Fitting a nanobody to the Miro domain

A tyrosine on a beta strand offers a binder two things at once: a ring to pack against and a hydroxyl to hydrogen-bond with. One such tyrosine marks our site on the Miro domain of human mitochondrial Rho GTPase 1.

Target sequence: RNVFRCNVIGVKNCGKSGVLQALLGRNLMRQKKIREDHKSYYAINTVYVYGQEKYLLLHDISESEFLTEAEIICDVVCLVYDVSNPKSFEYCARIFKQHFMDSRIPCLIVAAKSDLHEVKQEYSISPTDFCRKHKMPPPQAFTCNTADAPSKDIFVKLTTMAMY

Starting nanobody: DVQLVESGGGLVQPGGSLRLSCAASGRTSNIFFMGWFRQAPGKEREFIGAIRWSDGSTYYALSEKGRFTISRDNSKNTLYLQMNSLRPEDTAVYYCAAIVVDPVTGERNMYWGQGTLVTVSS

Predicted complex (target, then binder):
């Protein structure tokens, strides 16, 4: 077993495409804007975990009121919110509670667009407190808007969580 | 298990075209995805794109549209990569890959071809 499926979930325009691009070694400064007709909903790349070669398959899941069974089944979940969009975390929390809170599928929360001005999320508790309450790793700051290749730390973490 | 054999690589001038093939054999009934990667000298292997085998939907890494096209012949279990308007920076070993689902365990594994060299040079 060396391929792990990660469903990438978050509101439209929260940075899910940037997460997929980062797995591919790209950044938004070089890609400027992703046009809808050029958008890919899958990305596959090598991730090394303790020196072992693994493959992470990211699937960008469209924003929806409820996820289908096909959209829930995966090895690890990446819940993405936009630090600059005050309404974006509520969706992550709702989807987590609806589909993943009582499942054995591990979840990681990613605070995307971390280069932008962070605003308070319109939810009853902060993303940090949410993660603490549900015994998840703290939100992982992430940005694809850099001059260099974006960090791949979140992909190592996602793959490791999927393995165990 | 699945065996993948690439063919069609070679030397081509800038602006030229090549069509790569990848024939799959063995336990091909459980292929989930088949796709193309490439590795240029001194660089990490990079994903080009893939086809979901159940319905033939194609997915490309975000690169400029129109130069590379992925297709398949399902009756021959063969994957193709059409490369047009080739540039020296496209010089790389091109790898075919397949993600196969184990029918007993449901576990997913990646299988690789040997690679085929494409050199774009005048």

Every structure and outcome here is a computed prediction, and none is a laboratory measurement. Numbering runs sequentially along each chain, without an antibody scheme. Target residues are always labelled as such, so our tyrosine is target Y42, and all others belong to the nanobody. The starting nanobody is the current lead until a mutant replaces it.

Problem. The first mutant is R52→K + V104→R + R108→L. In CDR2, R52 hydrogen-bonds to target Y42. In CDR3, V104 has no lasting contact, while R108 pairs with the backbone of target N2 and V3 and lies against target V3 and R5. What happens?

Solution. Predicted binding is improved, and this becomes the current lead. The pose shifts, K52 only grazes target Y42, and R104 finds no partner. L108 keeps the packing and the backbone bond to target V3. Removing a positive charge beside target R5 plausibly helps, though the mutations cannot be credited separately.

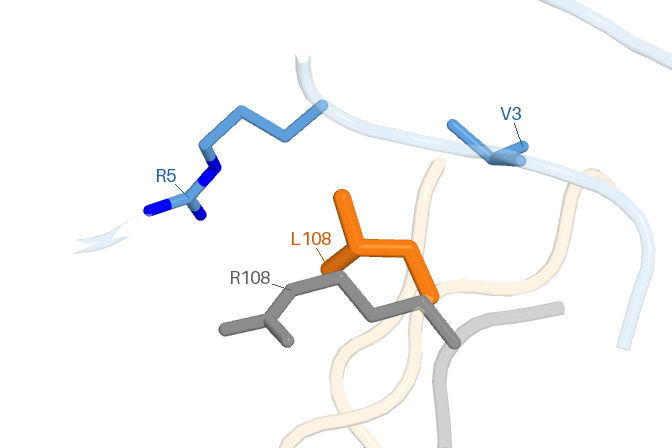
R108→L beside target V3 and R5, with the old side chain gray, the new one orange and target residues blue. These views use one predicted model apiece and draw its polar contacts as dashes; some don't hold up in repeat predictions, and the text doesn't count them.

Problem. V101 in CDR3 makes no stable contact, and E107 rests against target R1. How does V101→Q + E107→D fare?

Solution. It scores slightly above the current lead and replaces it. Q101 brushes target R5, while D107 adds a salt bridge to target R1. The shorter acid may place its charge better.

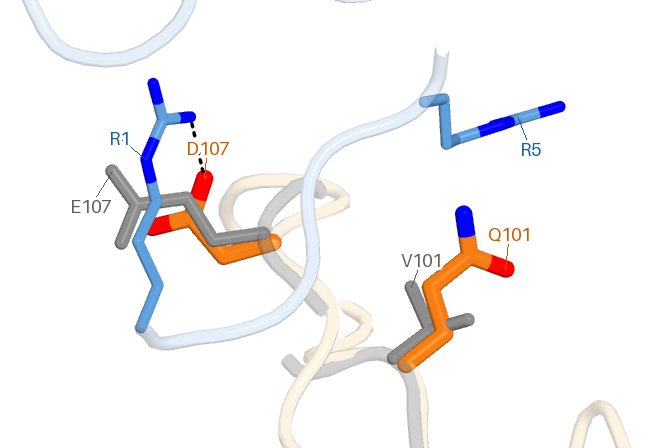
V101→Q + E107→D with target R1 and R5.

Problem. L108 lies against target V3 and R5. What does trimming it with L108→A do?

Solution. Predicted binding is essentially unchanged, and leucine stays. A108 loses target R5 but bonds to the backbone of target N2 and V3, while Q101 takes up target R5. Backbone pairing needs no large side chain, which may explain the tolerance.

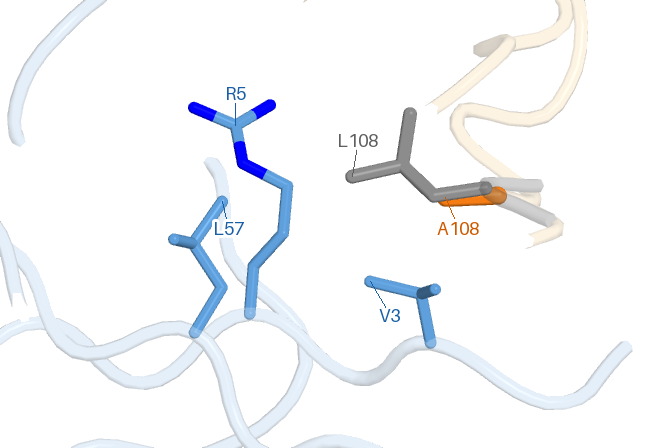
L108→A with target V3, R5 and L57.

Problem. L108 bonds to the backbone of target V3, and N109 skims target R1, N2 and V3. What about L108→I + N109→Y?

Solution. The modelled interface deteriorates, and both mutations are dropped. In a shifted pose, I108 touches target V3, F4, R5 and L57, but its backbone bonds to target R1 instead. Y109 hardly reaches target V3. Either mutation could have disturbed the backbone pairing.

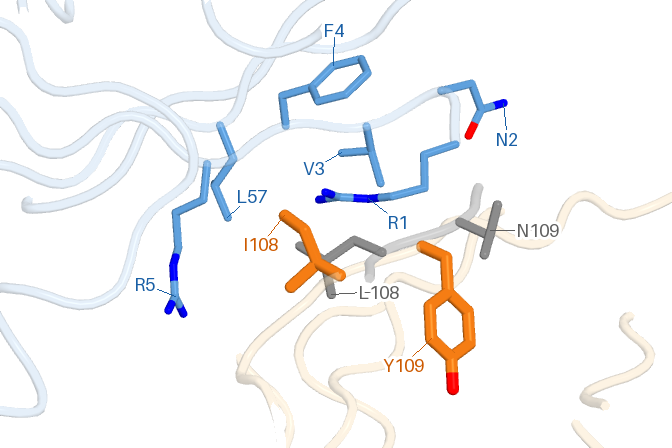
L108→I + N109→Y with target R1 through R5 and L57.

Problem. In CDR1, N30 has no regular partner and F33 leans on target Y42. How does N30→D + F33→L compare?

Solution. It scores below the current lead, which stands. Neither new residue holds a contact, and the hydrogen bond that K52 makes to target Y42 in the current lead disappears. Losing the aromatic ring is a plausible cause.

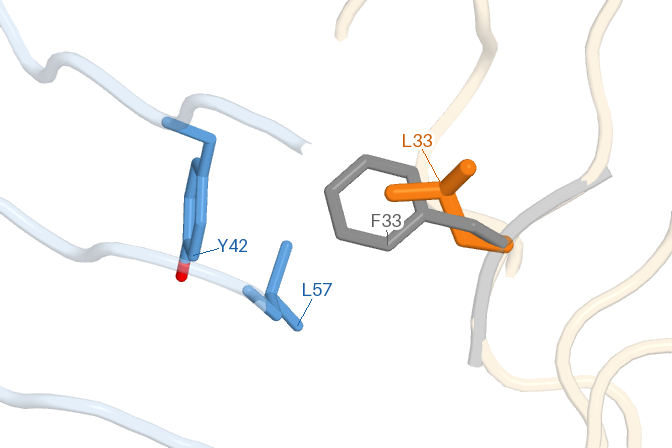
F33→L with target Y42 and L57.

Problem. S57 in CDR2 touches target Q31, and Q101 grazes target R5. M110 in CDR3 sits against target I44 and Y55, its backbone bonded to target N2. What follows from S57→H + Q101→R + M110→Y?

Solution. Predicted binding is greatly reduced, and nothing is kept. The nanobody cannot be placed reliably, so no contacts show which mutation is responsible.

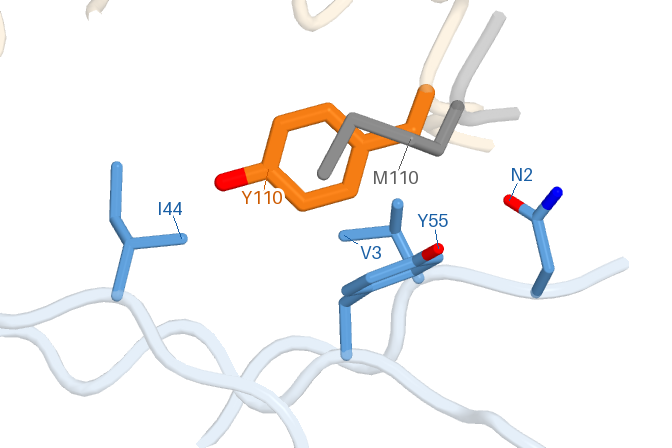
M110→Y with target N2, V3, I44 and Y55.

Problem. L108→Y puts a ring where leucine meets target V3 and R5. What do you expect?

Solution. The modelled interaction gets slightly stronger, making this the current lead. Y108 keeps both contacts and pairs with the backbone of target N2 as well as V3. Alanine also made those bonds, so the small gain may come from combining them with a broad, uncharged surface against target R5.

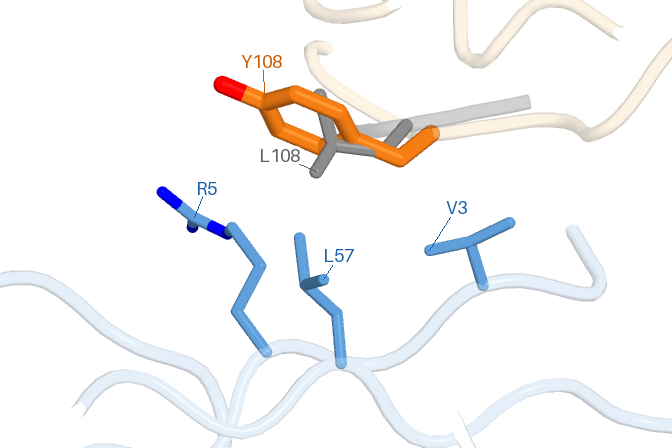
L108→Y with target V3, R5 and L57.

Problem. F32 in CDR1 touches target L57, K52 hydrogen-bonds to target Y42, and D107 forms a salt bridge with target R1. Where does F32→Y + K52→E + D107→E land?

Solution. It scores about level with the current lead and is not adopted. Y32 still meets target L57, but the hydrogen bond and salt bridge go. New framework contacts, from E46 to target R26 and from F47 to target N27 and I44, may compensate.

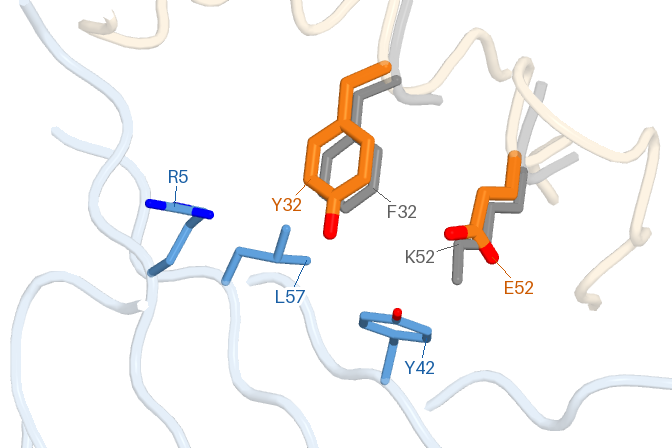
F32→Y + K52→E with target R5, Y42 and L57.

Problem. What if K52→E alone reverses the charge of the residue bonded to target Y42?

Solution. Predicted binding is slightly reduced, so lysine remains. The pose moves, and E52 scarcely meets target Y42. The missing hydrogen bond probably carries a modest cost.

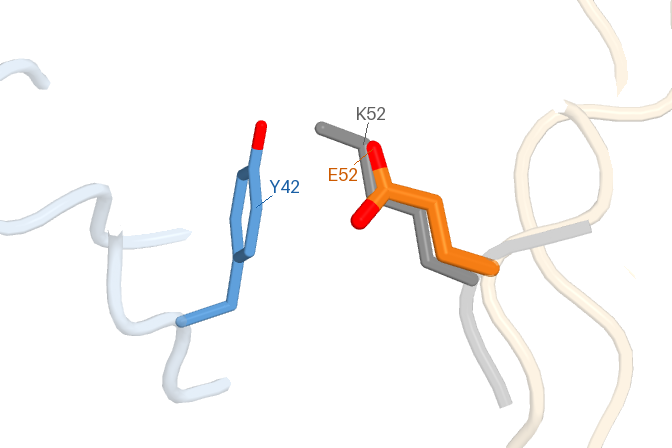
K52→E with target Y42.

Problem. F33 now contacts both target Y42 and L57. What is the effect of F33→L by itself?

Solution. The modelled interface deteriorates slightly, and phenylalanine stays. L33 reaches target L57 but not Y42, and K52 loses its hydrogen bond. A flat ring seems to span the two target residues better than a branched chain does.

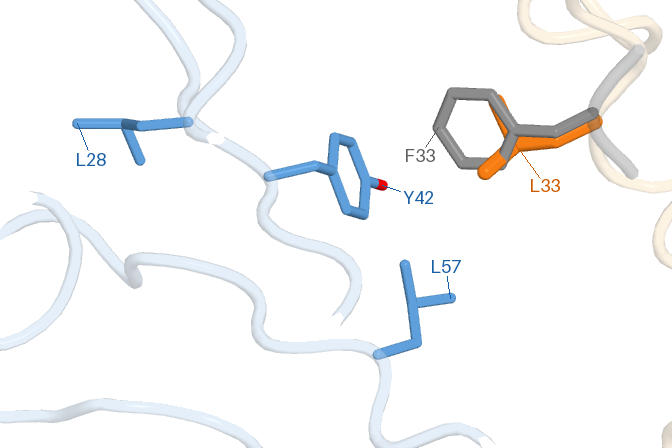
F33→L with target L28, Y42 and L57.

Problem. F33 touches target Y42 and L57, Q101 now has no persistent contact, and D107 pairs with target R1. How does F33→L + Q101→V + D107→E do?

Solution. The modelled interaction gets weaker, and the mutant is set aside. L33 only skims target L57, V101 stays free, and E107 touches target R1 without a salt bridge. Bonds from K52 to target Y42 and from Y108 to target N2 also go. Several small losses may be adding up.

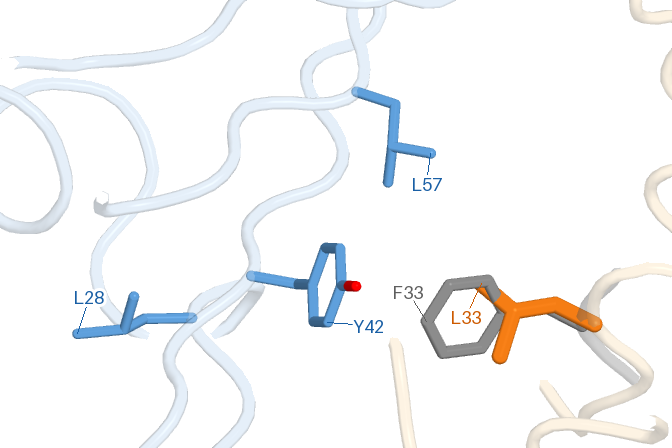
F33→L near target L28, Y42 and L57.

Problem. K52 hydrogen-bonds to target Y42. Does restoring the starting residue with K52→R matter?

Solution. Predicted binding is about the same, and the current lead holds. R52 makes that bond too, so either long, basic donor appears to serve. This suggests that the first mutant owed its gain to its other mutations.

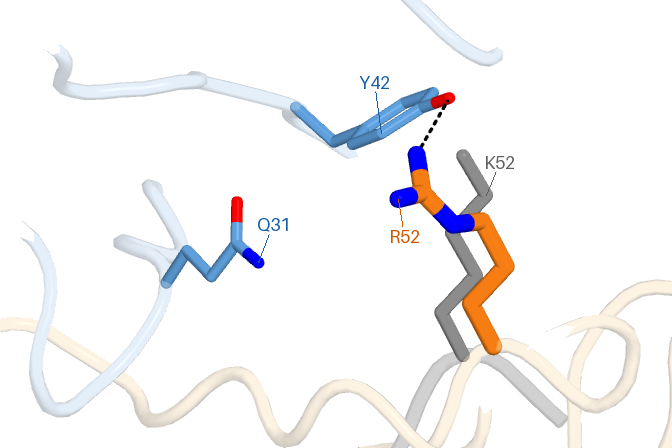
K52→R with target Q31 and Y42.

Problem. F33 meets target Y42 and L57, while Y108 covers target V3 and R5. What comes of F33→L + Y108→R?

Solution. The mutant scores far below the current lead and is discarded. The pose shifts, L33 retains only target Y42, and K52 loses its hydrogen bond. R108 gains a salt bridge to target D75 but brings its charge close to target R5. Since F33→L alone costs little, repulsion there likely contributes.

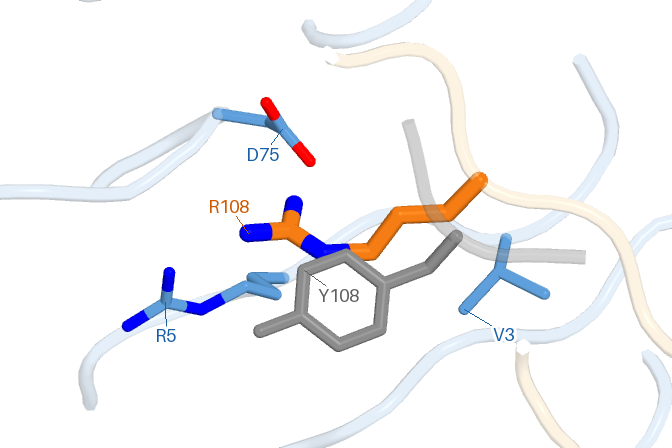
Y108→R with target V3, R5 and D75.

Problem. K52 bonds to target Y42, and S57 has no settled contact in the current lead. How does a more acidic CDR2, K52→E + S57→D, perform?

Solution. The modelled interaction gets slightly weaker, and neither mutation is kept. D57 hydrogen-bonds to target Q31, but E52 all but leaves target Y42. The result resembles K52→E alone, suggesting that the new bond adds little.

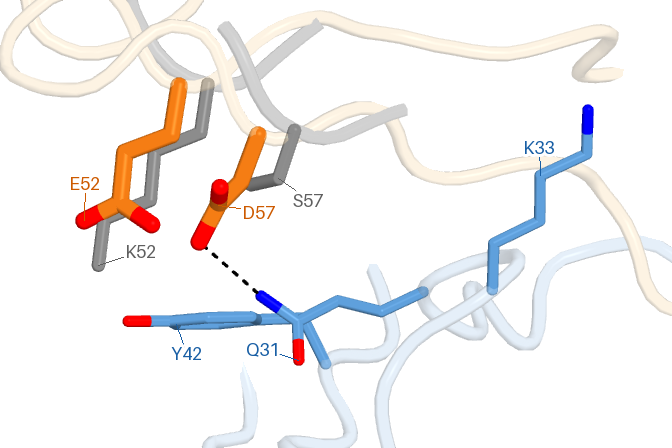
K52→E + S57→D with target Q31, K33 and Y42.

Problem. M110 nestles against target I44 and Y55. What does M110→F change?

Solution. Predicted binding is practically unchanged, so methionine stays. F110 preserves both contacts and the backbone bond to target N2, and also reaches target V3. This greasy patch apparently has room for a nonpolar ring.

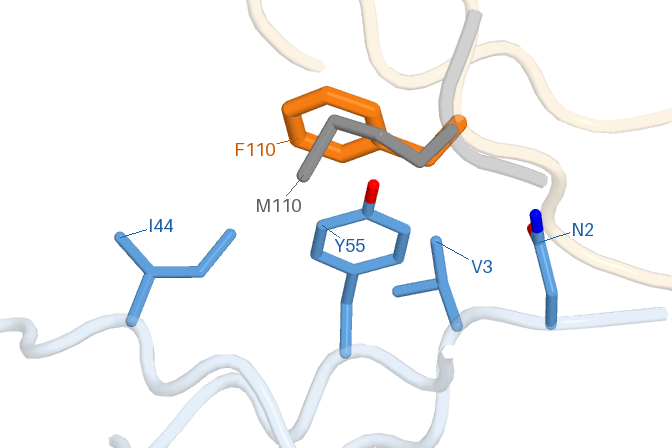
M110→F with target N2, V3, I44 and Y55.

Problem. F33 and K52 both engage target Y42, and D107 pairs with target R1. What is your guess for F33→L + K52→R + D107→E?

Solution. Predicted binding is reduced, leaving the current lead in place. R52 holds the hydrogen bond, but L33 loses target Y42 and E107 lacks the salt bridge. The drop exceeds that of F33→L alone, and K52→R alone is neutral, which hints that aspartate at 107 matters.

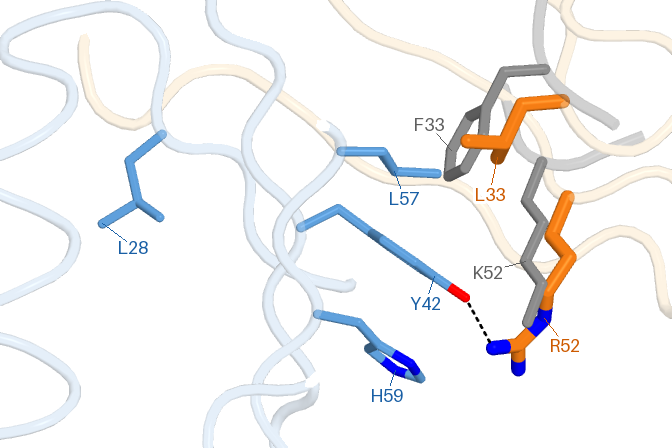
F33→L + K52→R with target L28, Y42, L57 and H59.

Problem. M110 contacts target I44 and Y55 and bonds through its backbone to target N2. How does M110→Y fare alone?

Solution. The modelled interface deteriorates sharply, and the mutation is rejected. No dependable pose emerges, so contacts cannot explain why. Tyrosine differs from the tolerated phenylalanine only by a hydroxyl, which may be crowded or buried without a partner. This mutation could also account for the earlier result with S57→H + Q101→R + M110→Y.

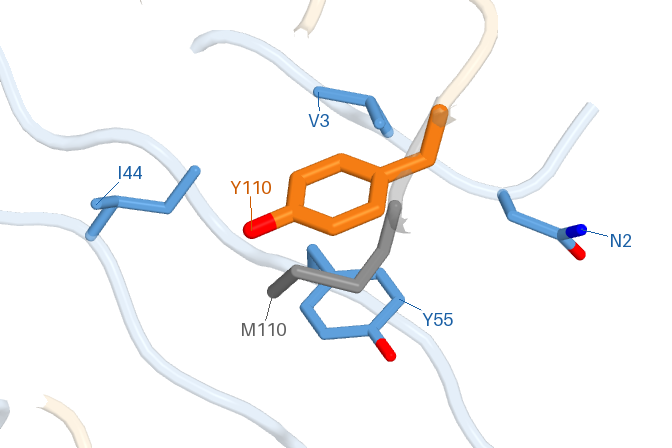
M110→Y near target N2, V3, I44 and Y55.

The best design overall carries R52→K + V101→Q + V104→R + E107→D + R108→Y. It scores far above the starting nanobody, and its interface is predicted with confidence.

Final sequence: DVQLVESGGGLVQPGGSLRLSCAASGRTSNIFFMGWFRQAPGKEREFIGAIKWSDGSTYYALSEKGRFTISRDNSKNTLYLQMNSLRPEDTAVYYCAAIVQDPRTGDYNMYWGQGTLVTVSS

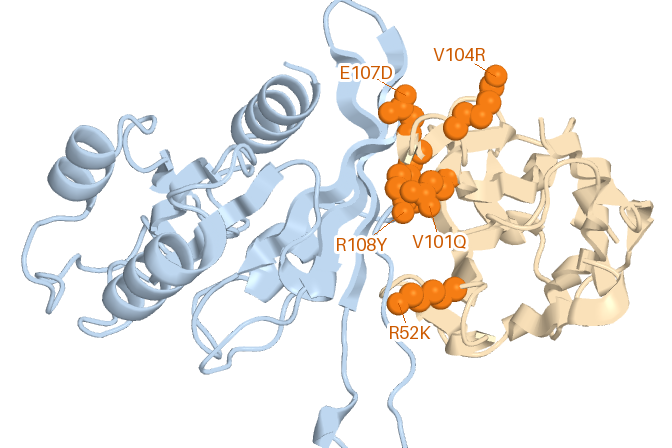
The whole final complex, with the target pale blue, the nanobody pale orange and side chains that differ from the start as orange spheres.

The predictions favor a CDR3 that runs along the first residues of the target, held by backbone bonds from positions 108 and 110. Position 108 does best uncharged, with tyrosine slightly ahead of leucine, and alanine level with leucine. Aspartate at 107 pairs with target R1, though its benefit is never isolated. Position 110 suits methionine or phenylalanine against target I44 and Y55, alongside the unmutated framework W112, which also engages target Y55.

Around target Y42, the predictions favor phenylalanine at 33 and, mildly, lysine or arginine over glutamate at 52. The unmutated Y59 adds packing there, while positions 101 and 104 hold no lasting contact. The choices to avoid are tyrosine at 110 above all, probably arginine at 108 beside target R5, the combination of isoleucine at 108 with tyrosine at 109, and, less severely, leucine at 33.